The target is a DUF1987 domain-containing protein from Bacteroidota.

Target sequence: MSDLKTSEKLVIEPTFTTPEIIFDPSNNRFFIGGNSYPENSLKFYSPVLAWLEQFVQRHTPRPEPLVLEVKLEYFNTSTAKVLLDLFRHFEALHEKGQPVQIRWVYLQEDTEMEDAGLDYQAAVKVPFELVPINDPEA

Starting nanobody, numbered sequentially: QVQLVESGGGLVQPGGSLRLSCVDSRSISTVKIMNWYRQAPGKERELVAALSKRRRTYYADSVKGRFTISRDNAKNTVYLQMRDLKPEDTAVYYCNLLRGIFNDDNPWGQGTQVTVSS

All structures and substitution effects described here come from computational prediction, not from measurement.

What do R56N, L98I and R99H do to the starting nanobody, whose Arg56 forms a salt bridge with target Glu73, Leu98 rests against target Tyr37 and Tyr74, and Arg99 grazes target Glu112?

Predicted binding is much weaker, so the starting design remains the parent. Ile98 still meets both tyrosines and binder Asp104 gains contacts, but Asn56 loses the salt bridge and His99 finds no stable partner. This mutant alone cannot show which substitution is responsible.

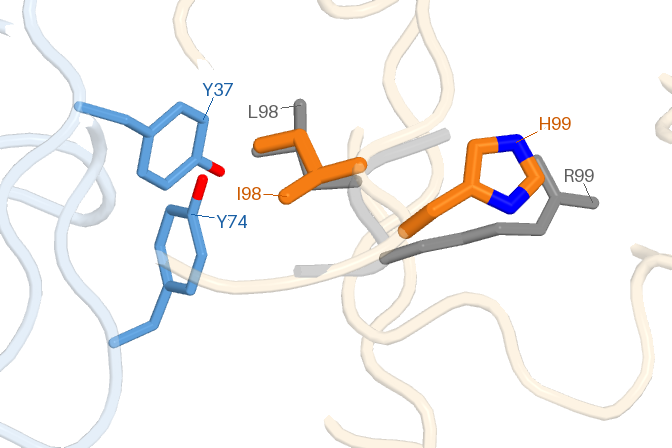
L98I and R99H near target Tyr37 and Tyr74, with old side chains gray, new ones orange and target residues blue. Dashes in these pictures mark polar contacts in a single prediction; a bond that most other predictions lack is treated as absent in the text.

How does the binder fare with Y58L and G100D, given that Tyr58 lies against target Phe16 and the Gly100 backbone hydrogen-bonds to target Tyr74?

The calculation strongly disfavors the pair, and it is dropped. Both contacts survive, but Asp100 sits close to target Glu112. Repulsion between the two carboxylates is a plausible cost, as is the loss of the aromatic ring at position 58.

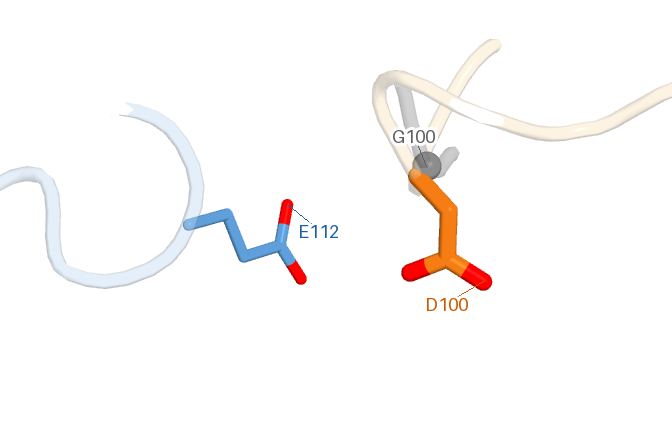
G100D beside target Glu112.

What if that same CDR3 glycine, with its backbone bond to target Tyr74, is changed alone by G100L?

The substitution is predicted to be neutral, and the parent stays as it is. The hydrogen bond disappears, while Leu100 leans on target Glu112 and binder Phe102 reaches target Phe75. The added packing may roughly repay the lost bond.

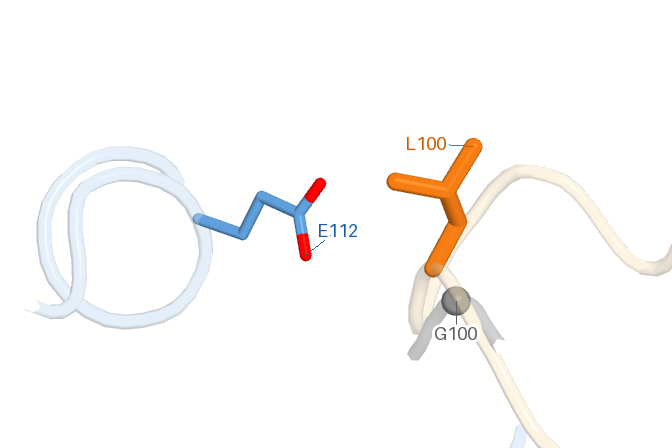
G100L next to target Glu112.

What comes of combining N35W, A50L and R56K? Binder Asn35 in CDR1 touches and hydrogen-bonds to target Tyr37, while in CDR2 Ala50 sits against target Phe16 and Arg56 pairs with target Glu73.

The modelled interaction gets far weaker, and the parent is kept. The mutant cannot be placed reliably on the target, so there are no new contacts to read. Lysine preserves the charge at 56, which makes crowding by the larger side chains at 35 and 50 the likelier explanation.

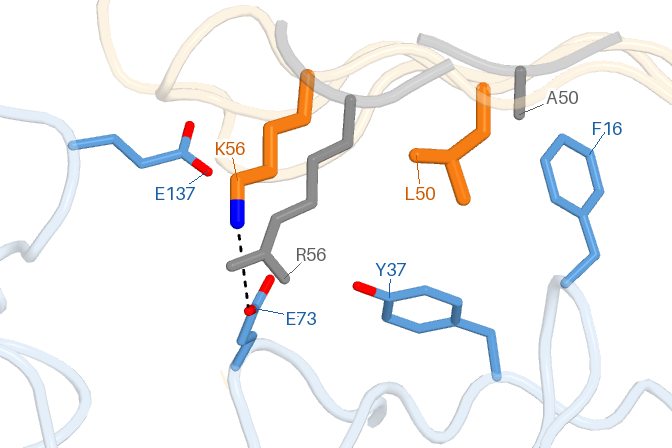
R56K and A50L with target Phe16, Tyr37, Glu73 and Glu137.

What if G100L comes with K32R and I101P? In the parent, Gly100 bonds to target Tyr74, Lys32 touches that tyrosine and pairs with target Asp110 and Glu112, and Ile101 contacts target Phe75 and shares a backbone hydrogen bond with target Thr77.

This mutant is predicted to bind more tightly and becomes the parent. Arg32 keeps the lysine's contacts and adds a hydrogen bond to the backbone of target Glu73. Leu100 now nestles among target Tyr74, Phe75, Glu112 and Met113, and Pro101 gives up the backbone bond but lies along target Phe75, Asn76 and Thr77. Arginine's extra hydrogen-bond donors and a stiffer CDR3 may both help, though their shares cannot be separated.

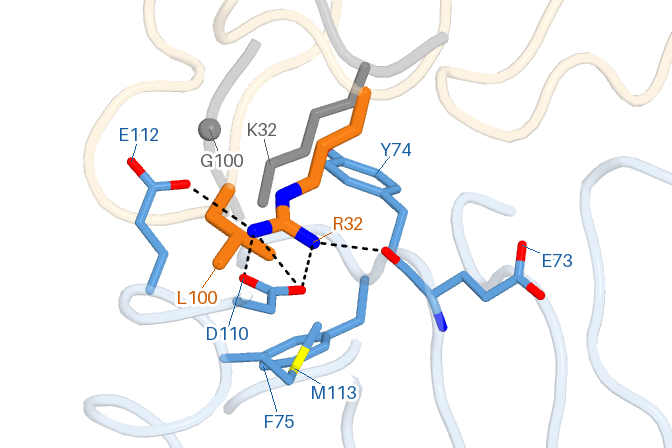
K32R and G100L among target Glu73, Tyr74, Phe75, Asp110, Glu112 and Met113.

How does this new parent respond to N35Y and R99W, where its Asn35 hydrogen-bonds to target Tyr37 and Arg99 now makes a backbone hydrogen bond with target Tyr74?

The pair is predicted to be strongly deleterious and is not carried forward. No dependable model of the complex emerges. Both mutants with an aromatic residue at binder position 35 have ended this way, which suggests limited room beside target Tyr37, although neither isolates that change.

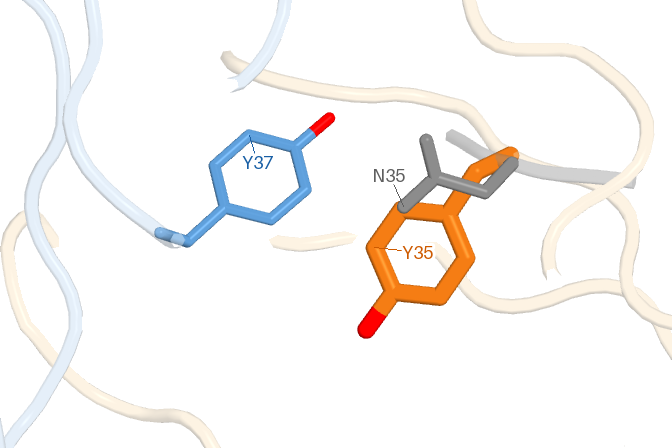
N35Y beside target Tyr37.

What happens when N35I alone replaces the binder asparagine that rests on target Tyr37 and hydrogen-bonds to it?

The mutant is predicted to bind far more weakly, so Asn35 stays. Isoleucine still touches the tyrosine, but its hydrocarbon side chain cannot make the hydrogen bond. Together with the tryptophan and tyrosine mutants, this suggests that the site needs a compact, well-placed polar group.

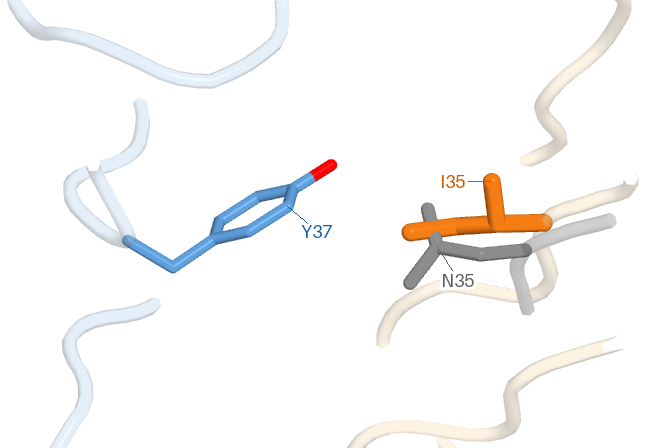
N35I against target Tyr37.

What is the effect of S52D, L98P and P101V? Binder Ser52 brushes target Phe16, Leu98 contacts target Tyr37 and Tyr74, and Pro101 lies along target Phe75, Asn76 and Thr77.

Predicted binding is much weaker, and all three are discarded. The binder's position becomes too uncertain for contacts to explain the result. Proline at 98 might distort the base of CDR3 while removing the leucine's packing, but either of the other substitutions could contribute.

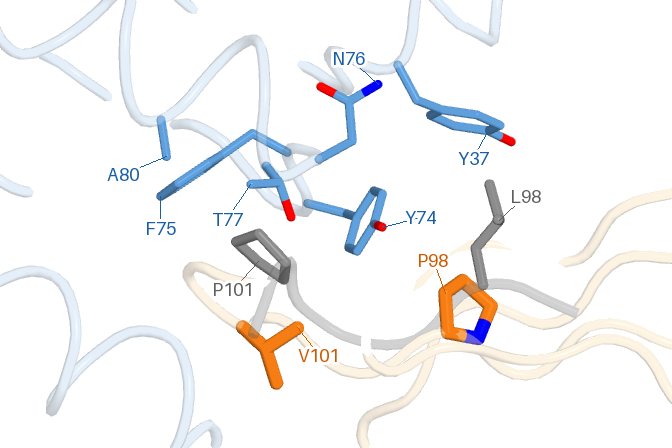
P101V and L98P with target Tyr37, Tyr74, Phe75, Asn76, Thr77 and Ala80.

What does A50L do by itself, at the CDR2 alanine that sits against target Phe16?

It is heavily disfavored by the calculation, and the parent keeps Ala50. This single change is enough to leave the binder without a reliable placement. Alanine's methyl group probably fills the available space, so a larger side chain would push against the phenylalanine despite being hydrophobic too.

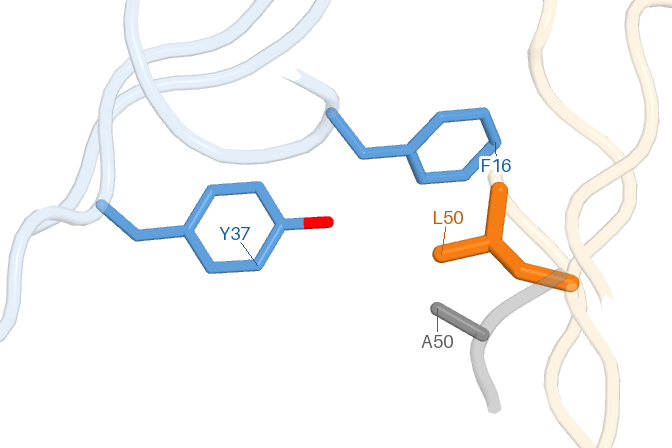
A50L near target Phe16 and Tyr37.

How does R99P play out, given the backbone hydrogen bond between binder Arg99 and target Tyr74?

The modelled interaction gets much weaker, and the substitution is dropped. Pro99 only skims Tyr74, binder Leu100 loses its contact with that tyrosine, and binder Arg32 loses its salt bridge to target Glu112. Proline lacks a backbone NH and restricts the chain's angles, so it may both break the bond and shift the surrounding loop.

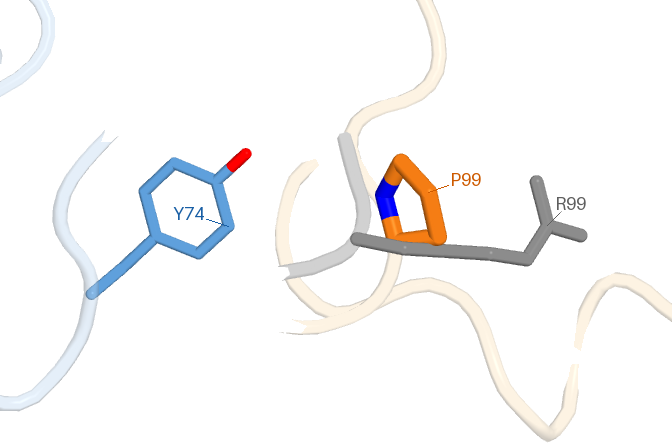
R99P next to target Tyr74.

What about R56L, Y58W and L100D together? In this parent Arg56 only grazes target Phe16, Tyr58 rests on it, and Leu100 sits among target Tyr74, Phe75, Glu112 and Met113.

The combination is predicted to bind more weakly, leaving the parent unchanged. Leu56 and Trp58 make much the same contacts as before, but Asp100 retains only the like-charged Glu112. Binder Arg32 also loses its salt bridge to that glutamate, though binder Arg45 gains one with target Glu39 and binder Phe102 reaches target Tyr120. Repulsion and lost packing at 100 are plausible costs.

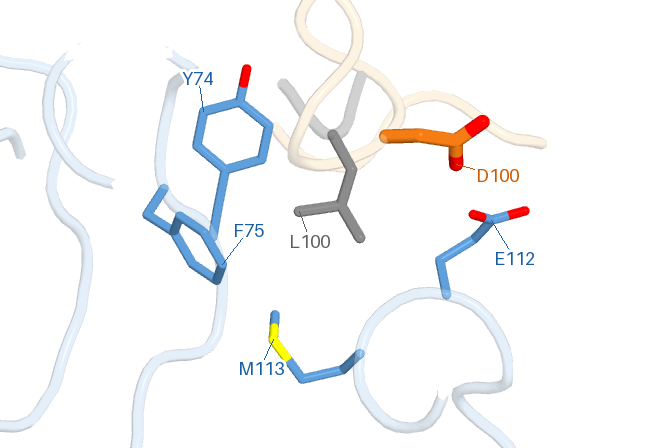
L100D with target Tyr74, Phe75, Glu112 and Met113.

Taken alone, what does Y58W do where the binder's tyrosine lies against target Phe16?

It is predicted to be deleterious, so Tyr58 is retained. Tryptophan still contacts the phenylalanine, and the contacts do not explain the difference. Its larger ring may fit less well, which could also account for some of the previous mutant's loss.

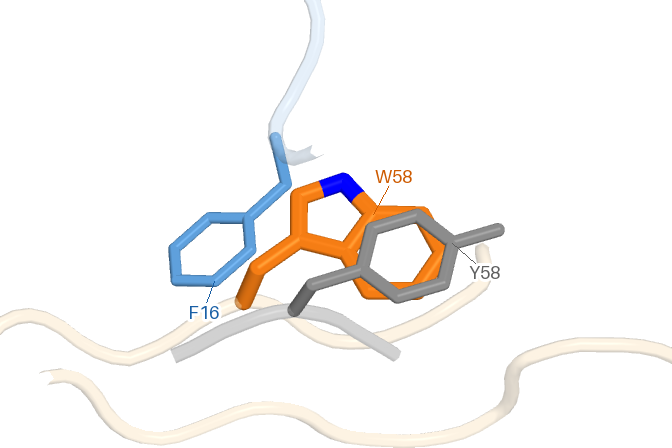
Y58W against target Phe16.

What follows from R56I and Y58E, at the two CDR2 residues that respectively brush and rest on target Phe16?

Predicted binding is far weaker, and neither is kept. Ile56 has no lasting partner, while Glu58 still touches Phe16. A carboxylate is probably a poor replacement for an aromatic ring against this nonpolar side chain, though the effect of Ile56 cannot be separated out.

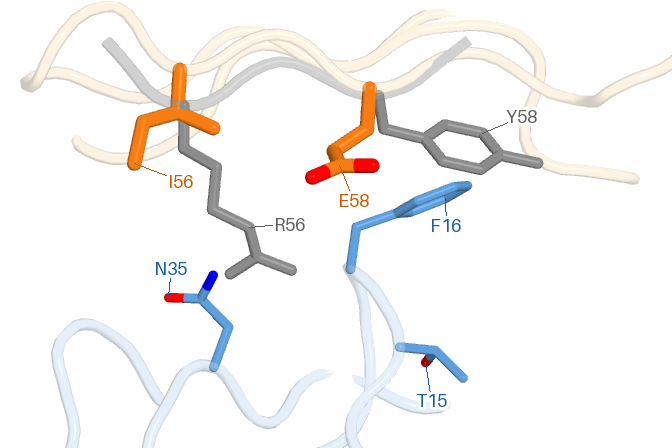
R56I and Y58E near target Thr15, Phe16 and Asn35.

What happens when three binder arginines change through R32H, R54H and R56W? Arg32 contacts target Glu73 and Tyr74 and forms salt bridges with target Asp110 and Glu112. Arg54 pairs with target Glu73 and Asp135 and touches target Leu107, while Arg56 skims target Phe16.

The calculation strongly disfavors this mutant, and the parent stands. Both histidines hydrogen-bond to target Asp110, Trp56 settles on Phe16, and binder Lys53 picks up a salt bridge with Glu112. The salt bridges from 32 and 54 are gone, however. Histidine is shorter than arginine and mostly uncharged, so it probably serves this acidic patch poorly.

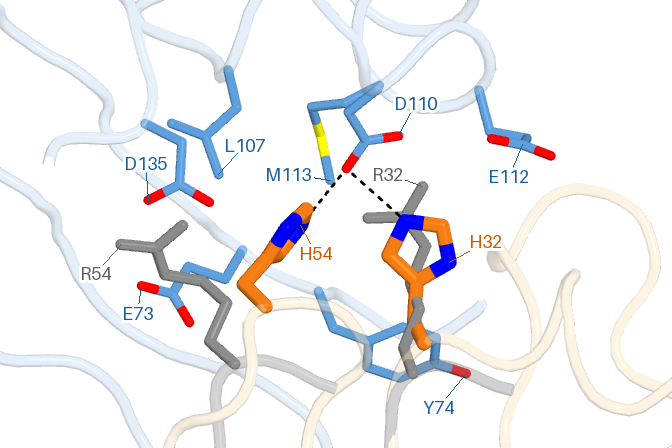
R32H and R54H among target Glu73, Tyr74, Leu107, Asp110, Glu112, Met113 and Asp135.

How does R56H fare alone, replacing the binder arginine that lightly touches target Phe16?

The substitution is predicted to be beneficial, and this mutant becomes the parent. His56 forms a hydrogen bond with target Glu137. Trading a marginal contact for a defined polar one is the likely gain, and none of the other replacements tried at 56 shows this bond.

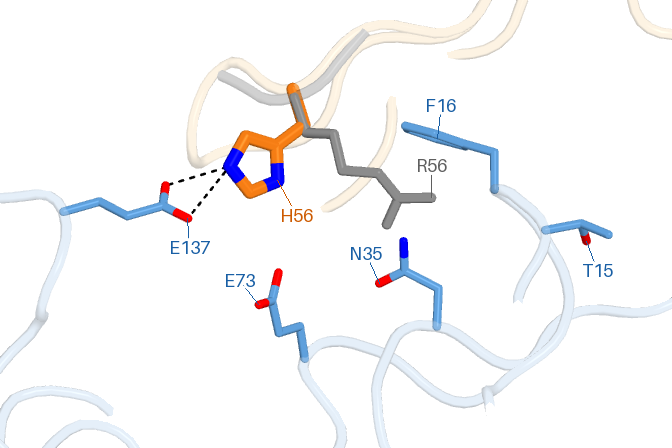
R56H with target Thr15, Phe16, Asn35, Glu73 and Glu137.

What does L98I do on its own, at the CDR3 leucine that contacts target Tyr37 and Tyr74?

The mutant is predicted to bind much more weakly, so Leu98 stays. The complex can no longer be modelled with confidence. Isoleucine matches leucine in size but branches closer to the backbone, which suggests that exact shape matters here. The same substitution may have hurt the first mutant, even though it still reached both tyrosines there.

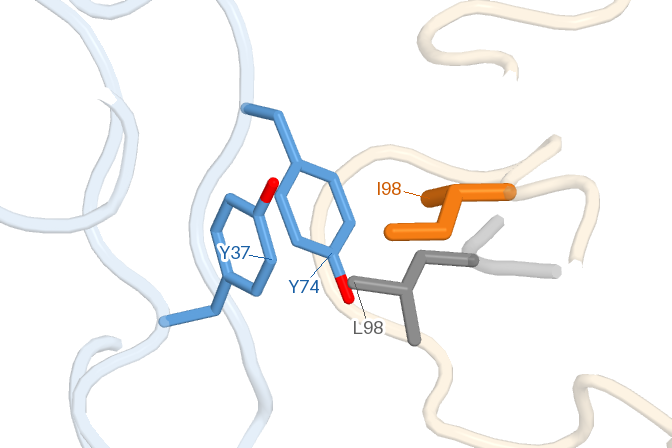
L98I beside target Tyr37 and Tyr74.

What results from L100K and F102G, where binder Leu100 touches target Tyr74, Phe75, Glu112 and Met113, and binder Phe102 only brushes target Asp119?

The modelled interaction gets stronger, and both substitutions are carried forward. Lys100 lies against Glu112, while Gly102 uses its backbone to hydrogen-bond to target Thr77 and to the backbone of Phe75. Binder Pro101 leaves target Asn76 and gains Glu112 and Met113. Glycine may let the loop approach more closely, and lysine's charge should suit the acidic surroundings although no salt bridge appears. Neither change is tested alone.

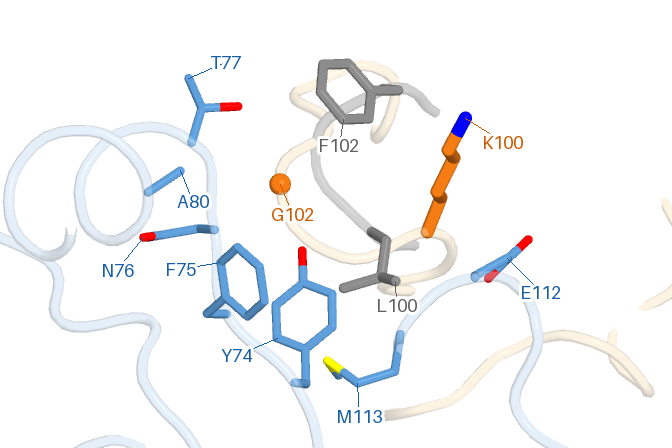
L100K and F102G with target Tyr74, Phe75, Asn76, Thr77, Ala80, Glu112 and Met113.

Which design comes out best overall?

It is this last mutant, which differs from the start by K32R, R56H, G100K, I101P and F102G. Its predicted binding is far stronger than that of the starting nanobody, and its interface is modelled with confidence.

Final sequence: QVQLVESGGGLVQPGGSLRLSCVDSRSISTVRIMNWYRQAPGKERELVAALSKRRHTYYADSVKGRFTISRDNAKNTVYLQMRDLKPEDTAVYYCNLLRKPGNDDNPWGQGTQVTVSS

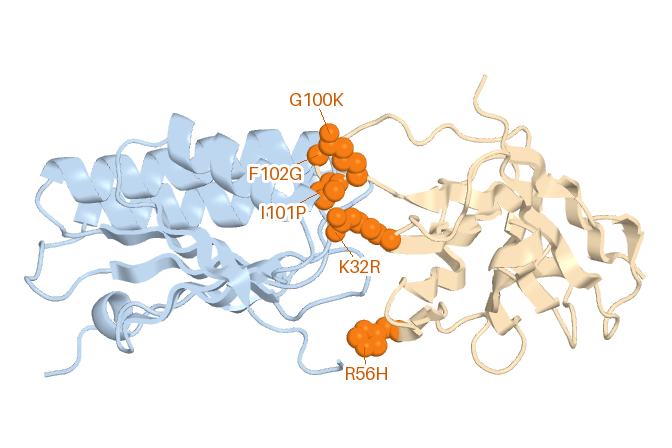
The whole final complex, with the target pale blue, the binder pale orange and the side chains that differ from the start as orange spheres.

What does this target want from a binder?

The predictions favor a close fit around target Phe16, Tyr37 and Tyr74. On the binder, that means a small alanine at 50 and a tyrosine at 58 against Phe16, a hydrogen-bonding asparagine at 35 for Tyr37, and a leucine at 98 against both tyrosines. A single substitution at each of these positions weakens predicted binding. Binder Ile33 also touches both tyrosines but is never varied.

For the acidic patch of target Glu73, Asp110, Glu112, Asp135 and Glu137, the calculations favor arginines at binder positions 32 and 54 and histidine at 56. In CDR3 they favor Lys100, Pro101 and Gly102 as a set, lying along target Phe75, Thr77, Glu112 and Met113, with binder Asp104 also hydrogen-bonding to Thr77.

The predictions argue against extra bulk at binder position 50, aromatic or purely nonpolar residues at 35, isoleucine at 98, tryptophan at 58 and proline at 99. On the less direct evidence of combined substitutions, they also disfavor proline at 98, acidic residues at 58 or 100, and giving up the positive charges at 32 and 54.